Biochemist: The target is FlgD/Vpr Ig-like domain-containing protein: MSGRGLRYYLGYPEPNPSRGKVMVEYSVPEDVKVRLGVYDVAGRRVRDLVSGRVKAGIHRLEWDRRDVRGRLLPSGVYFLRLEAGEFRKTRKLLLLGR

The starting nanobody, numbered sequentially, is: QVQLQESGGGLVQAGGSLRLSCAASGNIPDDNLLGWYRQAPGKERELVASILNPRLTYYADSVKGRFTISRDNAKNTVYLQMNSLKPEDTAVYYCAASDLNDEDFRGPGEDLYDYWGQGTQVTVSS

This is the structural model for those sequences.
């Protein structure tokens, strides 16, 4: 019994709105392949935060608001999406001017 | 149930301007994301512009500086001002709306939008 009461879960990014870095929390109840990405309103993946197998448990990470090329993302509406096994969840993320 | 209806399309010469309007049949909350998509013949539908509020807008690179999206919440209407039109802007333009407070998002991109208009043709001749 992996996770011992854990569920598939994607938390709300914090802070939201954000003027800078964003903390992200998710959990999985079992060892599983995960993709956690940031997407713009056009559906383009602008950053891949996690991709690969992860252990059961709670995972926390900090995102620096940078895209794959290391550039700060402009102000706008974005989405944080977790795909873990068959679990899918998307949270909105508002990025404001620094 | 919200219904969206576009208007303002038509034929215009290159370099000209058009203003598209999209009227909603019900009140659109301030926290709905509103957008304009377009689909040219033989191409996939693409996001042209979107607006949550005047400080949180998006424009496709191909239209930046030429197109301006705005919304009038009192009239439940979103607008797309299209200036300096080019033949490559020829497409059917669709208005779309999404409730960003919905916790059950299907995904980013087109799947984000719950309501779509039927489209209005814009044709730019050289």
């Amino acid at each position: 019994m992996s996770g011992r009461g854990l569920r598939y879960y994607l938390g709300y990014p914090e802070p939201n709105p954000s003027r800078g870095k964003v903390m992200v929390e998710y959990s999985v109840p079992e060892d599983v392949k995960v993709r956690l990405g940031v997407y713009d309103v056009a559906g383009r993946r602008v950053r891949d935060l996690v991709s690969g197998r992860v252990k059961a448990g709670i995972h926390r990470l900090e995102w620096d608001r940078r895209d794959v090329r290391g550039r700060l993302l402009p102000s706008g509406v974005y989405f944080l999406r977790l795909e873990a096994g068959e679990f899918r969840k998307t949270r909105k993320l508002l990025l404001l001017g620094r | 149930q919200v219904q969206l209806q576009e208007s303002g399309g038509g034929l215009v010469q290159a370099g000209g301007s058009l203003r598209l309007s999209c009227a909603a049949s019900g009140n659109i909350p301030d926290d709905n994301l509103l957008g304009w998509y377009r689909q040219a013949p033989g191409k996939e539908r693409e996001l042209v512009a979107s607006i949550l509020n005047p400080r949180l807008t998006y424009y496709a690179d191909s239209v930046k500086g030429r197109f301006t999206i705005s919304r009038d919440n009192a009239k439940n209407t979103v607008y797309l001002q299209m200036n300096s039109l080019k033949p490559e802007d020829t497409a059917v333009y669709y208005c779309a709306a999404s409730d960003l407070n919905d916790e059950d998002f299907r995904g980013p991109g087109e799947d984000l939008y719950d309501y779509w208009g039927q489209g209005t043709q814009v044709t730019v001749s050289s």

Structural biologist: Every structure and outcome here comes from computer prediction rather than experimental measurement.

Biochemist: What does the binder swap N101D do?

Structural biologist: N101, in CDR3, hydrogen-bonds to the target's K92. The candidate ranks far lower, with no reliable binding arrangement. Aspartate might seem to suit lysine, but more negative charge may disturb this already acidic loop.

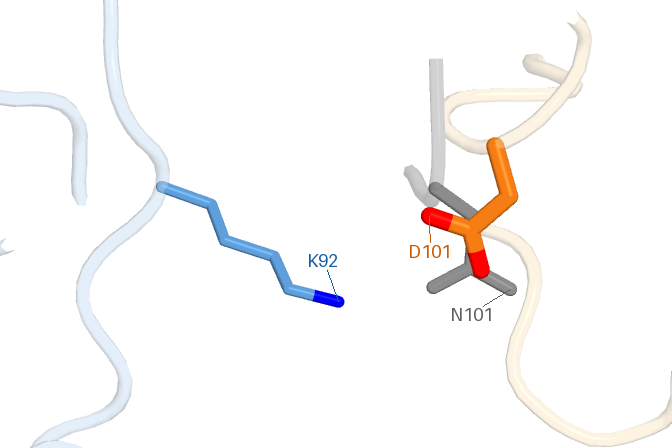
N101D overlaid on the earlier pose near K92, with the old side chain gray, the new one orange and target residues blue. Each close-up shows one of several predicted models, with close polar atoms joined by dashes; the text counts only contacts that most of the models share.

Biochemist: And F105L, further along CDR3?

Structural biologist: F105 rests against the target's T90 and K92. Leucine is predicted to be advantageous and becomes the running best. It keeps those contacts and adds F79 and R91, probably because a smaller, branched side chain fits these strands more closely.

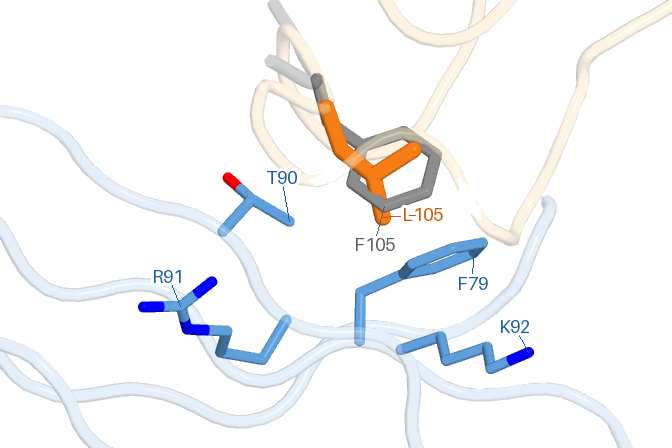
F105L with target residues F79, T90, R91 and K92.

Biochemist: What about P108H?

Structural biologist: This CDR3 proline lies against the target's Y39, F79 and R81. Histidine is predicted to be very damaging, and the complex becomes uncertain. Proline's compact ring probably both shapes the loop and fits between the aromatics.

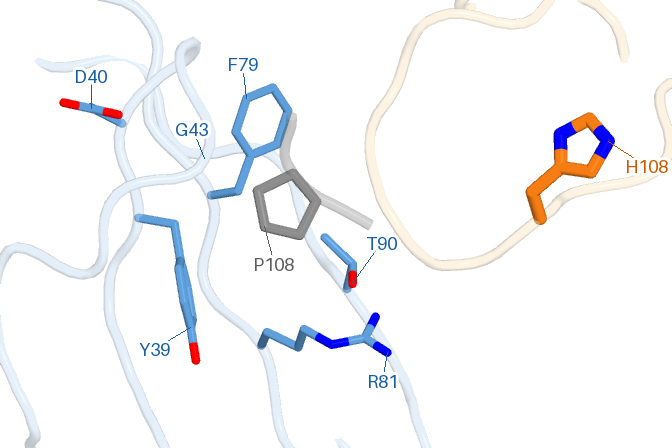
P108H overlaid on the earlier pose, near target Y39, F79 and R81.

Biochemist: Suppose we return to 101 with N101W?

Structural biologist: Asparagine still hydrogen-bonds to the target's K92. This candidate is predicted to bind worse. Tryptophan finds no lasting contact, so its bulk apparently buys nothing.

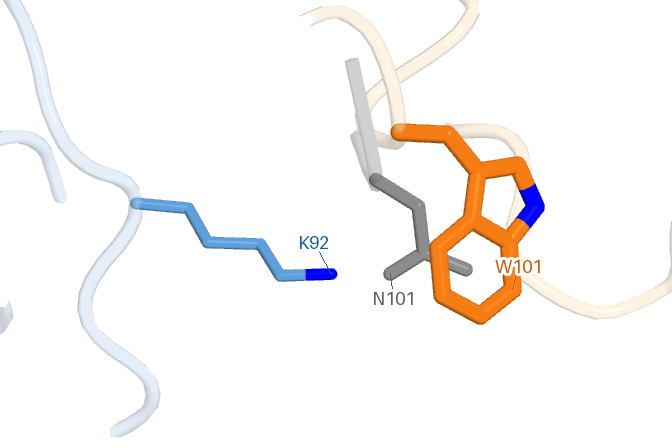
N101W beside target K92.

Biochemist: How does L33F fare in CDR1?

Structural biologist: L33 just grazes the target's V41 and V77. Phenylalanine ranks far lower, with no dependable placement. Light contact evidently need not mean spare room for a ring.

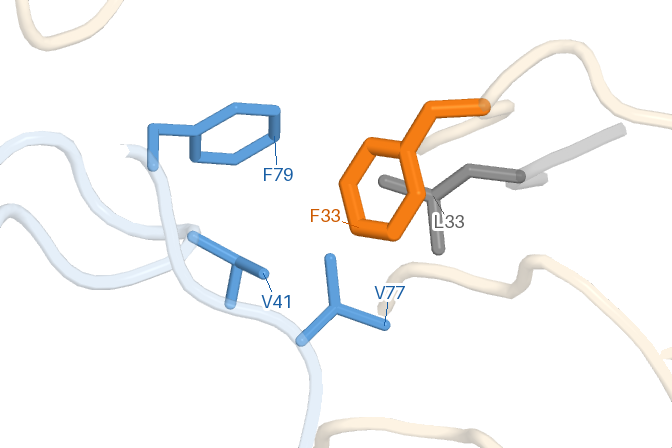
L33F with target V41, V77 and F79.

Biochemist: And L100P in CDR3?

Structural biologist: L100 leans on the target's F79. Proline is predicted to be tolerated, leaving the running best unchanged. It makes no persistent contact, and the binder's N101–K92 and D104–K89 links to the target disappear. Gains may compensate: binder L56 reaches L94, while E103 bonds with K89 and R91.

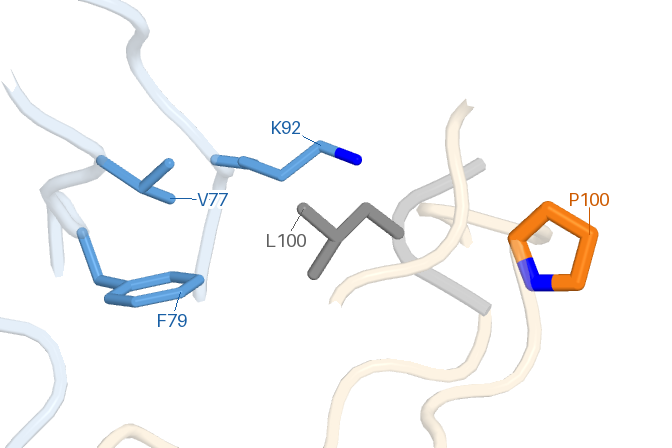
L100P with target V77, F79 and K92.

Biochemist: What happens with L52R?

Structural biologist: L52, in CDR2, nestles against the target's V77 and L94. Arginine is expected to reduce affinity sharply, and no convincing complex emerges. A charge on that hydrophobic patch is probably costly.

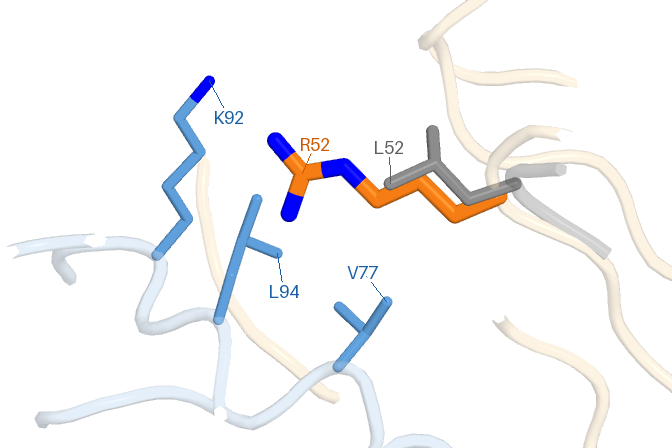
L52R overlaid on the earlier pose, near target V77, K92 and L94.

Biochemist: And Y58F, also in CDR2?

Structural biologist: Y58 contacts the target's V41 and A42 and hydrogen-bonds to R44. The candidate ranks about level and is not kept. Phenylalanine retains only V41, while binder E103 gains a backbone hydrogen bond with K89. The hydroxyl seems dispensable.

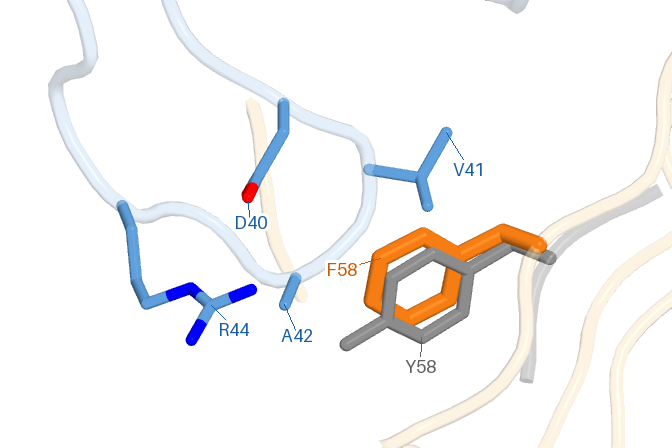
Y58F with target V41, A42 and R44.

Biochemist: What does L112A do?

Structural biologist: L112, in CDR3, touches the target's F79. Alanine is expected to enhance affinity and joins the running best. It still reaches F79. Binder L33 gains V77 and L100 gains K92, though L105 loses K92 and D104 loses its K89 salt bridge. Less bulk may let neighbouring residues settle closer.

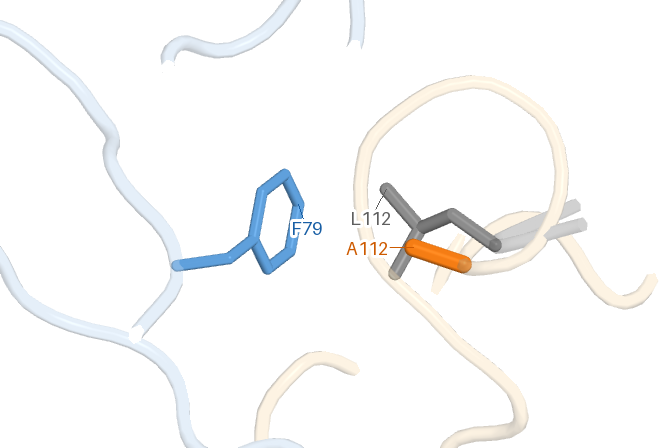
L112A beside target F79.

Biochemist: How about G109Q?

Structural biologist: This CDR3 glycine skims the target's D40 through G43, and F79. Glutamine is expected to hurt badly, leaving the binder's position unresolved. There may be no room for its side chain, or the turn may need glycine's flexibility.

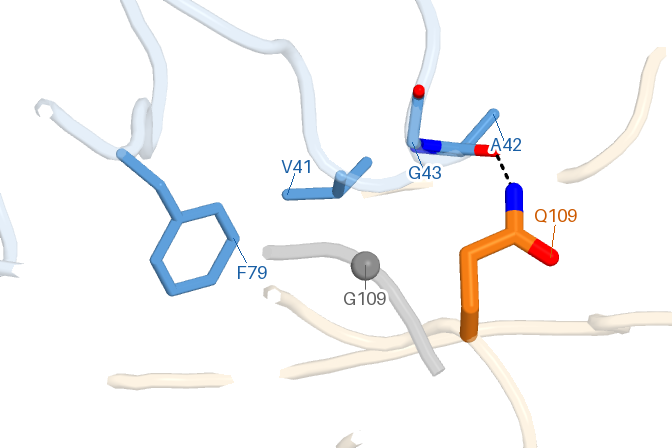
G109Q with target V41, A42, G43 and F79.

Biochemist: And Y58D?

Structural biologist: The tyrosine sits on the target's V41 and hydrogen-bonds to R44. Aspartate ranks lower. It touches V41 but forms no salt bridge with R44. Elsewhere, binder D102 gains Y12 and N101 loses K92. Since phenylalanine is tolerated, the aromatic ring probably matters.

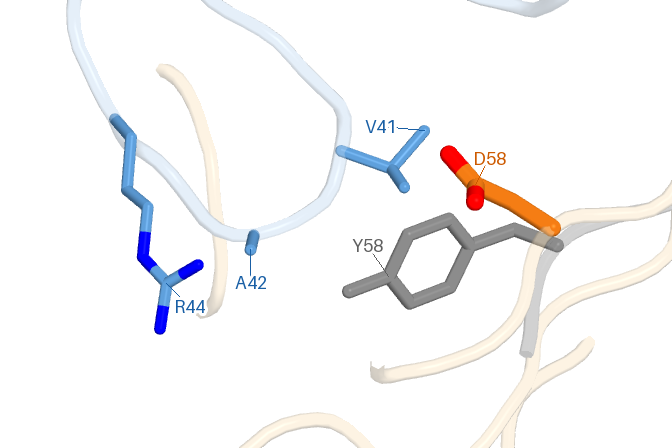
Y58D with target V41, A42 and R44.

Biochemist: What comes of R106F in CDR3?

Structural biologist: R106 makes a backbone hydrogen bond with the target's R81. Phenylalanine is predicted to be damaging. The bond survives, so the contacts don't explain the drop.

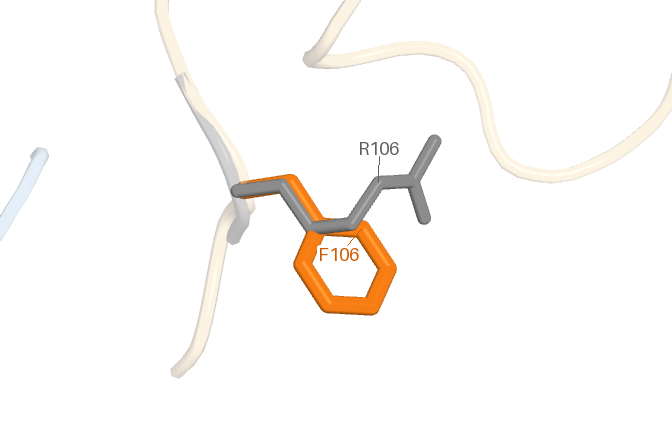
Close-up of R106F, with no target residue near enough to draw.

Biochemist: And R106K?

Structural biologist: Starting from that same backbone bond to R81, lysine is predicted to be neutral, and arginine stays. The bond persists, and a long, positive side chain may be what counts.

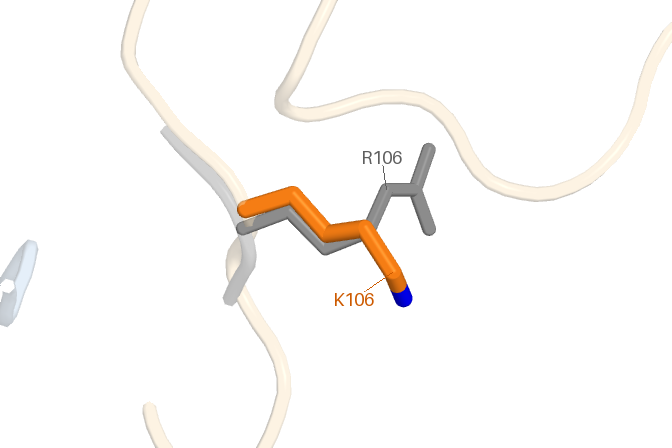
Close-up of R106K, with no target residue near enough to draw.

Biochemist: What about L100S?

Structural biologist: L100 now touches the target's F79 and K92. The serine candidate is predicted to bind better and becomes the running best. Serine has no stable contact, but binder L33 gains V41, L56 gains L94, and E103 forms a salt bridge with K89. N101 loses K92 and P108 loses R81. As with proline, giving up leucine seems to let the interface readjust, and a small polar residue may suit that better.

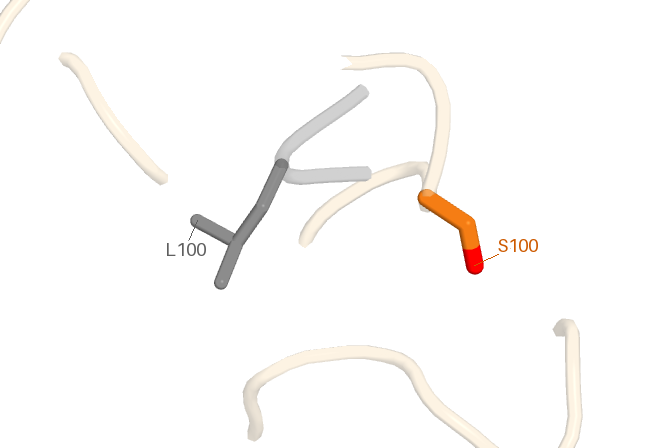
L100S, with the old binder overlaid on the new pose and no target residue near enough to draw.

Biochemist: And P29D in CDR1?

Structural biologist: P29 has no regular contact with the target. Aspartate is predicted to be tolerated but is not carried forward. It also stays clear, although binder D31 gains a backbone hydrogen bond with K92.

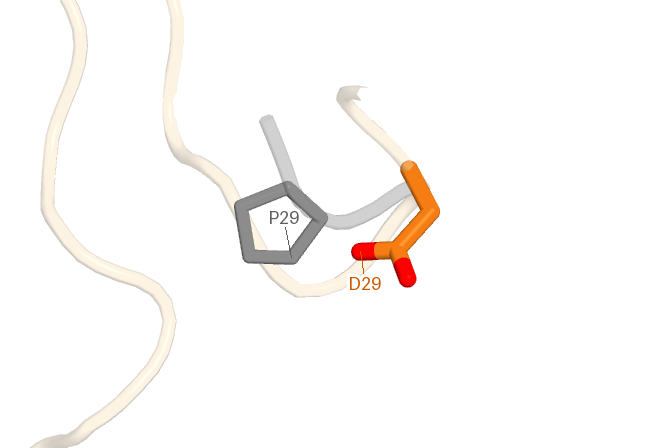
Close-up of P29D, with no target residue near enough to draw.

Biochemist: What does R106K do with S100 in place?

Structural biologist: R106 still has its backbone bond to the target's R81. The ranking again hardly moves, and arginine remains. Lysine keeps the bond and the charge.

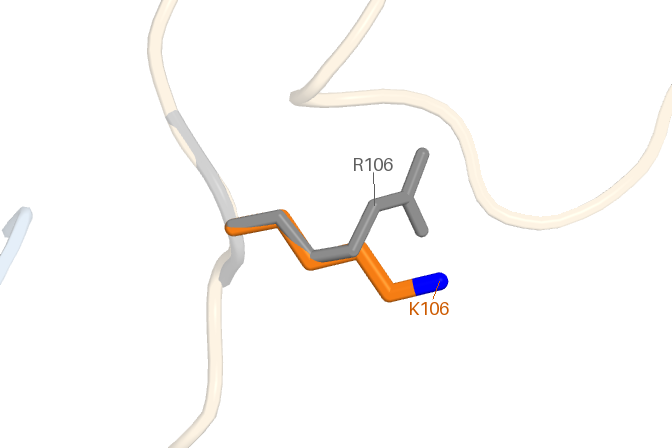
R106K in this background, with no target residue near enough to draw.

Biochemist: How does A112M compare?

Structural biologist: A112 rests on the target's F79. Methionine is expected to reduce affinity. It keeps F79 and adds V41, yet, like leucine, probably takes up too much space.

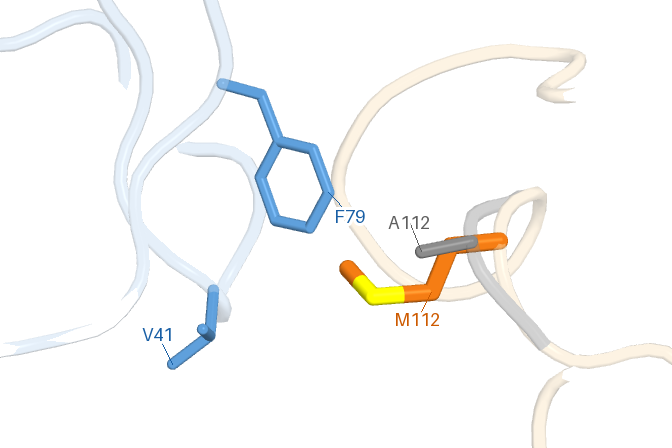
A112M with target V41 and F79.

Biochemist: And R106S?

Structural biologist: Arginine's contact is again the backbone bond to the target's R81. Serine ranks far lower, with no trustworthy complex. Across these swaps, a long, positive side chain seems preferred, perhaps because it steadies the acidic CDR3.

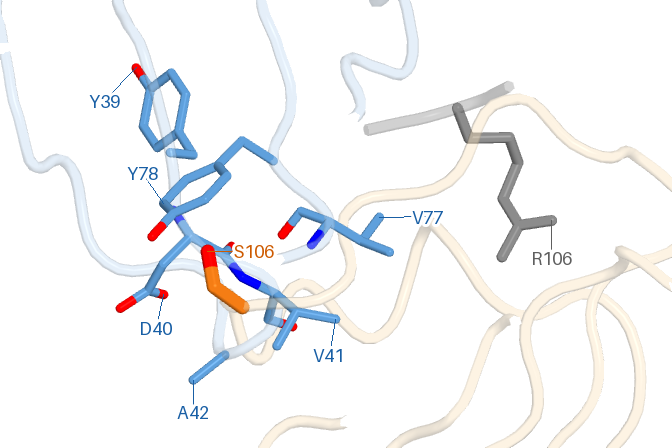
R106S overlaid on the earlier pose, with target Y39, D40, V41, A42, V77 and Y78.

Biochemist: Which design is best overall?

Structural biologist: The one carrying F105L, L112A and L100S. It ranks far higher than the start, with a confidently predicted interface: QVQLQESGGGLVQAGGSLRLSCAASGNIPDDNLLGWYRQAPGKERELVASILNPRLTYYADSVKGRFTISRDNAKNTVYLQMNSLKPEDTAVYYCAASDSNDEDLRGPGEDAYDYWGQGTQVTVSS

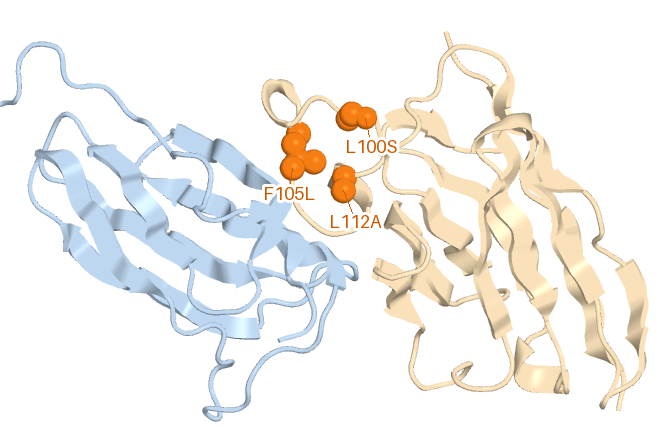
The final complex, with the target pale blue, the binder pale orange and side chains that differ from the start as orange spheres.

Biochemist: So what does this target want from a binder?

Structural biologist: The predictions favor close hydrophobic packing from modestly sized side chains. Binder L105, P108 and A112 gather around the target's F79, while L33, L52 and L56 cover the patch including V77 and L94. Framework L47 and an aromatic residue at 58 meet the target's V41 loop. Binder E103 supplies negative charge to K89 and R91 and a hydrogen bond to Y12.

They also favor serine at binder position 100, glycine at 109, and arginine or lysine at 106. Asparagine beats aspartate and tryptophan at 101, even though its K92 bond proves dispensable. They disfavor arginine at 52, aspartate at 58, and extra bulk at 33, 105, 108, 109 or 112.